Substitutions in a minibinder against a YgiT family protein

The target is a putative zinc finger/helix-turn-helix YgiT family protein from Burkholderiales, possibly a single domain of it.

Target sequence: MKCPVCGATELVRDTRNIPFSYKGRTTIVSDVTGEFCDACGESLLAPDDAARWMKEIHDFKRGVDATLARAGNRPTK

Starting binder: SMSVEEKLERVVELLIELAALIGAARPLKEILDLVEEAMNLPESDMSDTVKKAIEKLEALQKKAETKEAIEKIQEIIDVLKEVKADVEN

Predicted structure:
């Protein structure tokens, strides 16, 4: 199947460890199965992995924001 | 009634449920990013960011192929419209 976003190449079904960065901090979401476009970086994740990935990146971003608030960069109310 | 913060947390829960229905990571990541941006703004500054999230969800809903996805997306839109109304009062 051609990538539905860029059309440049076919999607590759694979299981990958996906890096994710937020405000200069990085994590890796492990063992994510999906269909990946190596040309544009778009992906269609397996449903359970998409849900897990989204939860992990949300929790990671919350942790980063909490750490920055403790370092003296308090969020407004 | 639920606070703005509680409504935005509910939206994150619903987005995770939607991801389990449709598996589309990137469109949902963009919407999640907007919701999280709103969570980090004062309520007086949220309205435009919440509007952008609603617009992306409406675009995603037009492409949805199942009743379950259409209904889940509408549920998220409805909560975000409540947030927009609350912060504009």
């Amino acid at each position: 199947m051609k990538c539905p976003v860029c059309g440049a190449t076919e999607l590759v079904r694979d299981t990958r460890n996906i890096p994710f960065s937020y405000k200069g901090r990085t994590t890796i979401v492990s063992d994510v199965t999906g269909e990946f476009c190596d040309a544009c970086g778009e992906s269609l994740l397996a449903p359970d992995d998409a849900a897990r990935w989204m939860k992990e990146i949300h929790d990671f971003k919350r942790g980063v924001d909490a750490t920055l608030a403790r370092a003296g960069n308090r969020p407004t109310k | 009634s639920m606070s703005v913060e509680e409504k935005l947390e509910r939206v994150v829960e619903l987005l995770i449920e939607l991801a389990a229905l449709i598996g589309a990571a990137r469109p949902l990541k963009e919407i999640l990013d907007l919701v999280e941006e709103a969570m980090n703004l004062p309520e007086s500054d949220m309205s435009d960011t919440v509007k952008k999230a609603i617009e992306k969800l409406e675009a995603l809903q037009k492409k949805a192929e199942t009743k379950e996805a259409i209904e889940k997306i509408q549920e998220i839109i409805d909560v975000l419209k409540e947030v927009k109304a609350d912060v504009e009062n």

All structures and changes in binding here come from computation, not experiment.

1. We begin with binder Arg26 to Phe and Glu36 to Ala, and predicted binding is far weaker. In the starting design, Arg26 forms a salt bridge with target Glu42, while Glu36 engages target His58 and Lys61. Neither replacement can supply those polar interactions, and the mutant cannot be placed reliably. The starting design remains the incumbent.

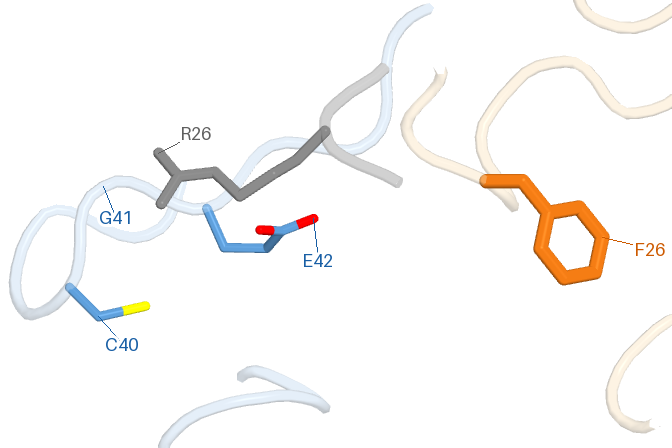
Arg26 to Phe, overlaid on the earlier pose near target Glu42, with the old side chain gray, the new one orange and target residues blue. In every panel, a dashed line is a polar contact in that particular model; only those that persist from model to model count as bonds in the text.

2. With binder Leu28 to Phe and Pro42 to Ala, the modelled interface improves. Phe28 meets target Met54 as leucine did, and neither residue at binder position 42 makes lasting contact. Elsewhere, the backbone hydrogen bond to target Leu45 passes from binder Gly23 to Ala24, and binder Lys29 gains a salt bridge with target Glu42. That rearrangement may explain the gain, and this mutant becomes the incumbent.

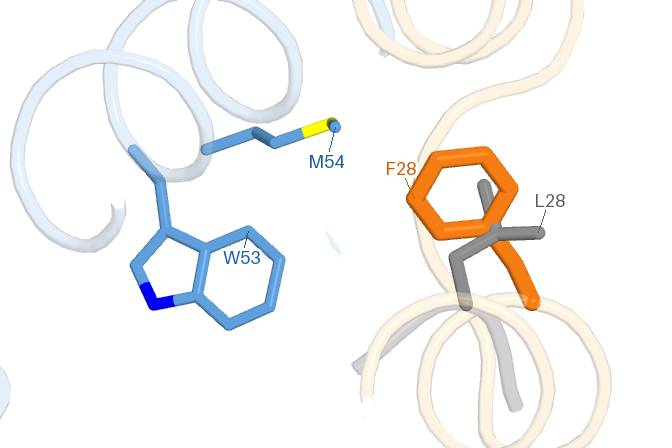
Leu28 to Phe beside target Trp53 and Met54.

3. Binder Arg26 to Lys with Lys29 to Gln gives much lower predicted affinity. Arg26 lay against target Val5 and Glu42, whereas Lys26 only grazes Glu42. Lys29 paired with target Glu42, hydrogen-bonded to Ser43 and lay along Leu45 and Trp53; neutral Gln29 keeps just Trp53. Losing that network is a plausible cause, though the substitutions are not separated here.

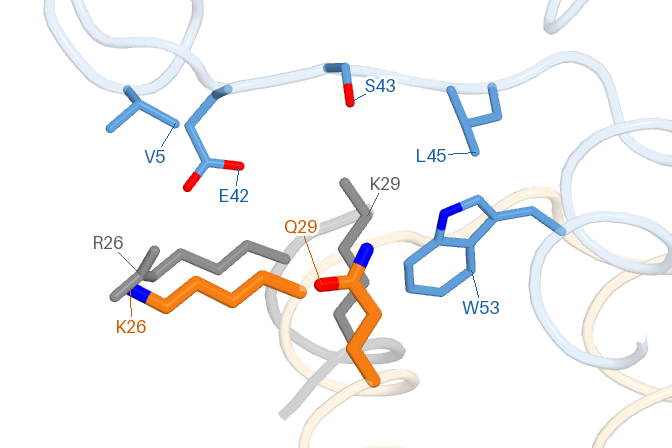
Lys29 to Gln and Arg26 to Lys, with target Val5, Glu42, Ser43, Leu45 and Trp53.

4. Binder Val12 to Ile, Ala25 to Met and Asp48 to Glu together are predicted to diminish binding. Ile12 still touches target His58, Met25 merely skims the target strand around Ser43, and binder position 48 stays out of contact. The contacts offer no clear explanation, and the incumbent stands.

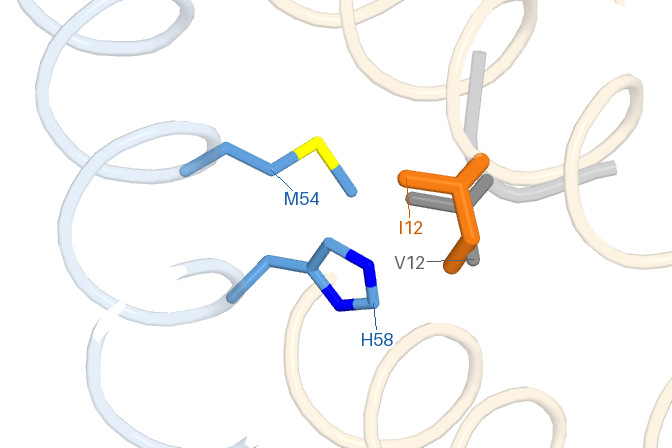
Val12 to Ile near target Met54 and His58.

5. Now take binder Lys29 to Ser alone. The modelled interface deteriorates sharply. Serine retains target Trp53 but loses Glu42, Ser43 and Leu45; the binder shifts, and its Ala24 lets go of target Leu45. As with glutamine, we can infer that the site wants both lysine's long hydrocarbon stem and its charged tip.

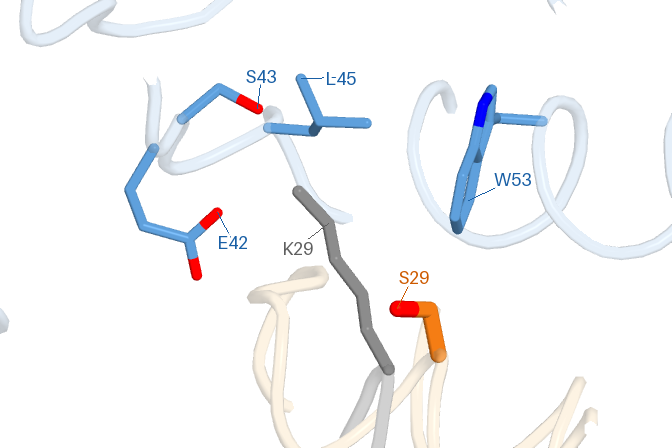
Lys29 to Ser, with target Glu42, Ser43, Leu45 and Trp53.

6. For binder Leu32 to Asp, predicted affinity is far lower. Leu32, on the second helix, rests against target Trp53 and Met54, and with aspartate no dependable arrangement emerges. Burying a carboxylate against these nonpolar side chains would probably cost hydration with little in return.

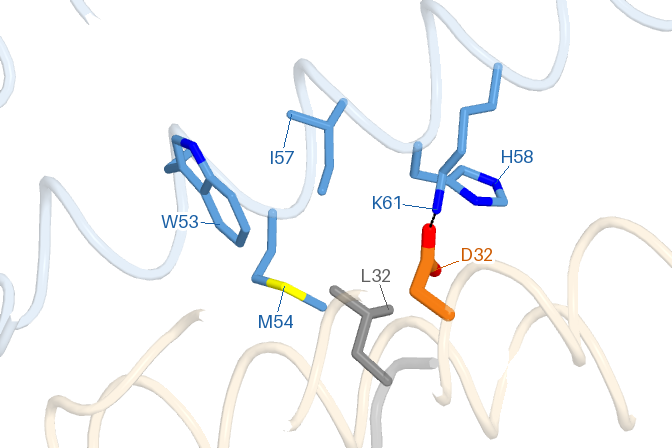
Leu32 to Asp beside target Trp53, Met54, Ile57, His58 and Lys61.

7. Changing binder Ile16 to Tyr makes predicted binding much weaker. From the first helix, Ile16 nestles against target Ala51, Met54 and Lys55, while the mutant's position on the target is uncertain. A rigid ring with a polar end may fit poorly where a compact aliphatic group sat.

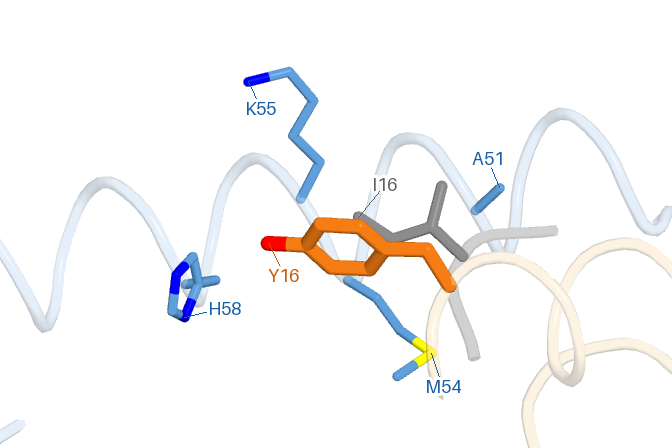
Ile16 to Tyr near target Ala51, Met54, Lys55 and His58.

8. Binder Ala25 to Thr, Arg26 to Lys and Glu36 to Asp are together predicted to boost binding. Thr25, in the loop, settles against target Leu44, which alanine only brushed. Lys26 keeps target Val5 and Glu42, and Asp36 preserves the hydrogen bond to target His58 and the salt bridge with Lys61. The added loop contact may help, but no substitution can be credited alone. Lys26 is evidently tolerable here, which points to Gln29 in mutant 3. All three carry forward in the new incumbent.

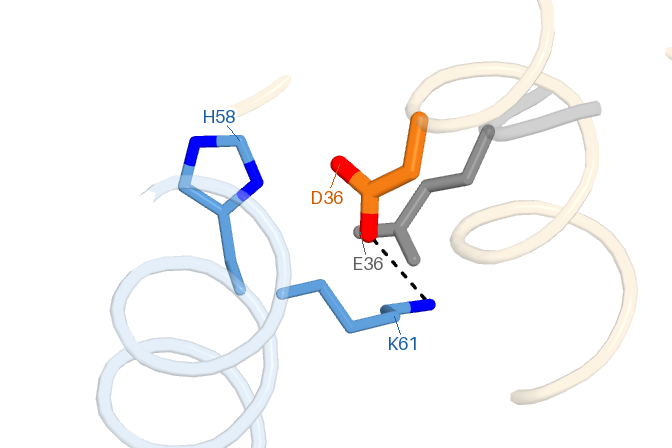
Glu36 to Asp with target His58 and Lys61.

9. Returning binder Phe28 to Leu yields higher predicted affinity. Both side chains touch target Met54, so the contacts do not say why. The result hints that mutant 2 owed its gain to Ala42, although the background has since changed. This is now the incumbent, with Ala42 retained.

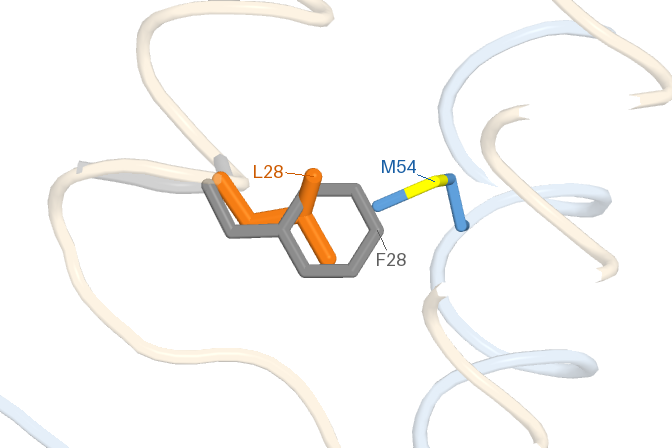
Phe28 to Leu against target Met54.

10. With binder Gly23 to Phe, the modelled interface deteriorates greatly. Glycine sits lightly beside the target stretch from Leu45 to Ala50. Phenylalanine reaches target Leu44, but the binder moves, breaking the backbone bond from its Ala24 to target Leu45 and the links from its Glu5 and Glu9 to target Arg62 and His58, respectively. The loop may need glycine's small size or backbone freedom.

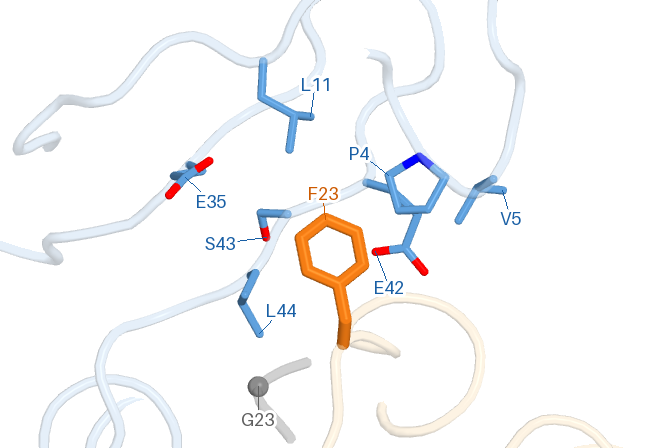
Gly23 to Phe, with the old binder overlaid on the new pose near target Glu42, Ser43 and Leu44.

11. Next come binder Glu5 to Leu, Val12 to Ala and Leu32 to Phe, and predicted binding is far weaker. Leu5 forfeits the salt bridge with target Arg62, while Ala12 still touches target His58. Phe32 extends beyond target Met54 to Ile57 and His58. The wider contact does not rescue the mutant; the lost charge pair or crowding by the ring could be responsible.

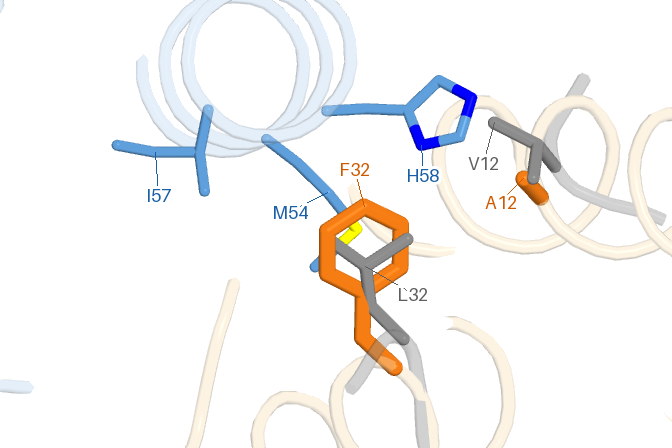
Leu32 to Phe and Val12 to Ala, with target Met54, Ile57 and His58.

12. Binder Ala24 to Asn, Asp33 to Trp and Asn40 to Tyr lower predicted affinity substantially. Asn24 loses the backbone bond to target Leu45. Trp33 lies against target Tyr22 and Lys61 but cannot replace aspartate's salt bridge with that lysine, and Tyr40 gives up hydrogen bonds to target Tyr22 and Asp65. These combined polar losses probably outweigh the new aromatic contact.

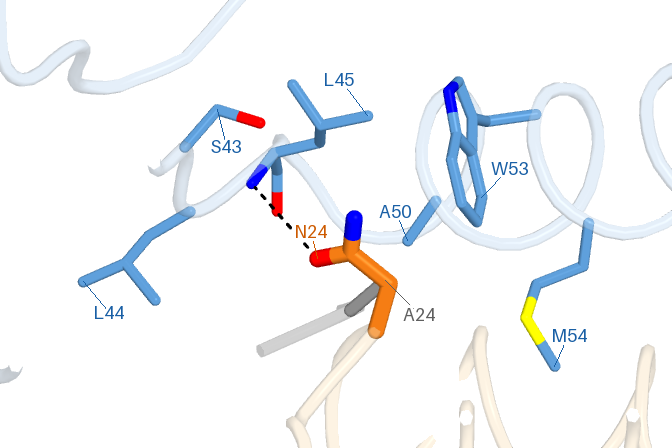
Ala24 to Asn among target Ser43, Leu44, Leu45, Ala50, Trp53 and Met54.

13. Binder Gly23 to Tyr with Met39 to Ile is predicted to diminish binding greatly. Tyr23 spreads over target Leu44 through Pro47, and binder Thr25 gains a hydrogen bond to the backbone of target Leu45, but binder Ala24 loses its own. Ile39 keeps target Arg62 and loses His58. The echo of mutant 10 suggests that a ring at position 23 disturbs the loop, though Ile39 may contribute.

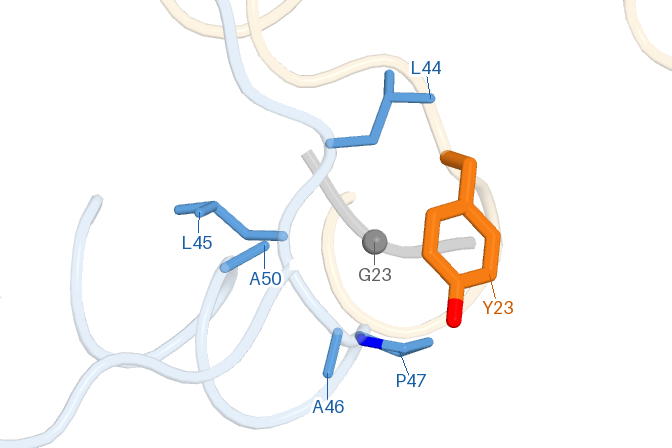
Gly23 to Tyr beside target Leu44, Leu45, Ala46, Pro47 and Ala50.

14. When we change binder Glu9 to Gly, Leu15 to His and Ile16 to His, predicted affinity falls steeply. Glu9 had engaged target His58 and Arg62, Leu15 had brushed Met54, and Ile16 had covered Ala51, Met54 and Lys55. No trustworthy complex results. Glycine removes a charge and may loosen the helix, while the histidines make a nonpolar face more polar; any of these could matter.

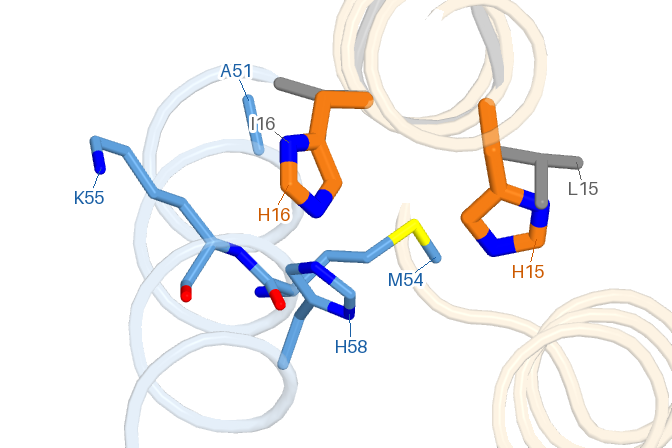
Ile16 to His and Leu15 to His, overlaid on the earlier pose near target Ala51, Met54, Lys55 and His58.

15. Under binder Lys26 to Phe and Leu28 to Ile, the modelled interface deteriorates severely. Phe26 keeps target Val5 but loses Glu42, and Ile28 still meets target Met54. Binder Lys29 also loses its hold on target Leu45 and the Ser43 backbone. Together with mutant 1, this suggests that a positive side chain suits position 26, although Phe26 is never tested alone.

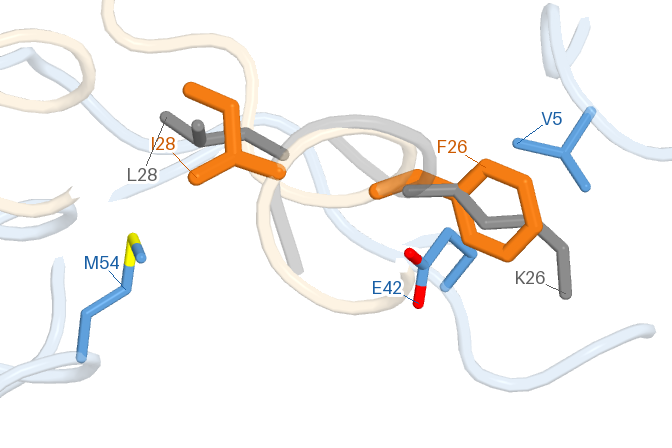
Lys26 to Phe and Leu28 to Ile, with target Val5, Glu42 and Met54.

16. Binder Ala24 to Val leaves predicted binding essentially unchanged. Valine preserves the backbone bond to target Leu45 and adds contact with Trp53. However, binder Glu5 loses its salt bridge with target Arg62, binder Glu9 its hydrogen bond to target His58, and binder Lys29 its contact with target Leu45. Gains and losses may cancel, and the incumbent stays.

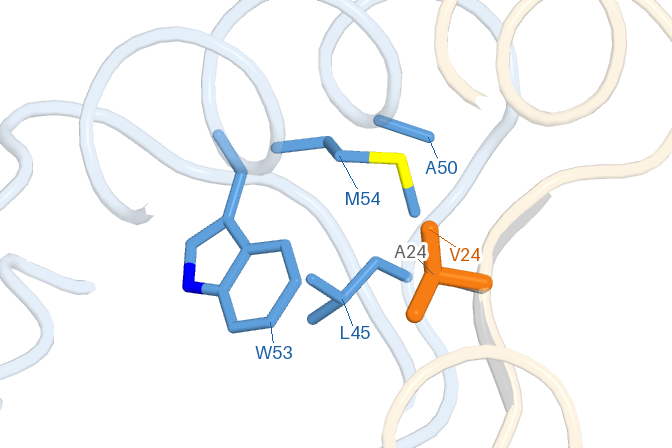
Ala24 to Val beside target Leu45, Ala50, Trp53 and Met54.

The best design is mutant 9, carrying Ala25 to Thr, Arg26 to Lys, Glu36 to Asp and Pro42 to Ala. Its interface is modelled with confidence, and its predicted binding is far stronger than the starting design's.

Final binder: SMSVEEKLERVVELLIELAALIGATKPLKEILDLVDEAMNLAESDMSDTVKKAIEKLEALQKKAETKEAIEKIQEIIDVLKEVKADVEN

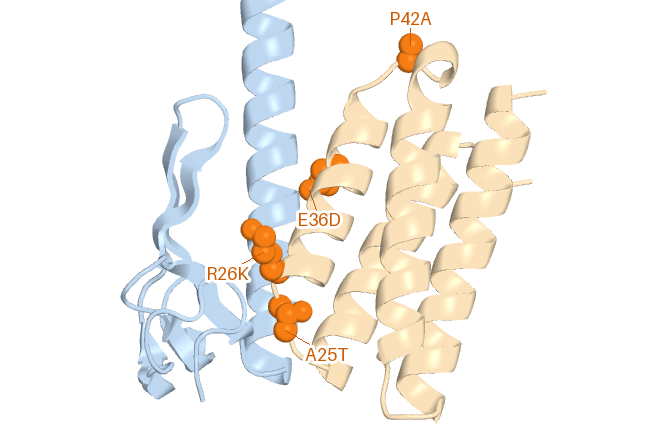
The final complex, with the target pale blue, the binder pale orange and side chains that differ from the start as orange spheres.

So what does this target want? The predictions favor aliphatic side chains around target Met54, supplied by binder Ile16, Ala19, Leu28 and Leu32. At the target's strand, they favor a loop with Gly23, a small residue at 24 whose backbone bonds to target Leu45, and Thr25 against target Leu44. Binder Lys29 has the clearest support among the polar contacts, pairing with target Glu42 while Lys26 sits alongside.

Along the target helix, the favored design sets acidic Glu5, Glu9, Asp33 and Asp36 against target His58, Lys61 and Arg62, and Asn40 against target Tyr22 and Asp65, though the evidence here comes from combined substitutions. The predictions argue against rings at binder positions 16 and 23, a carboxylate at 32, a shorter neutral residue at 29, and trading polar partners for bulk.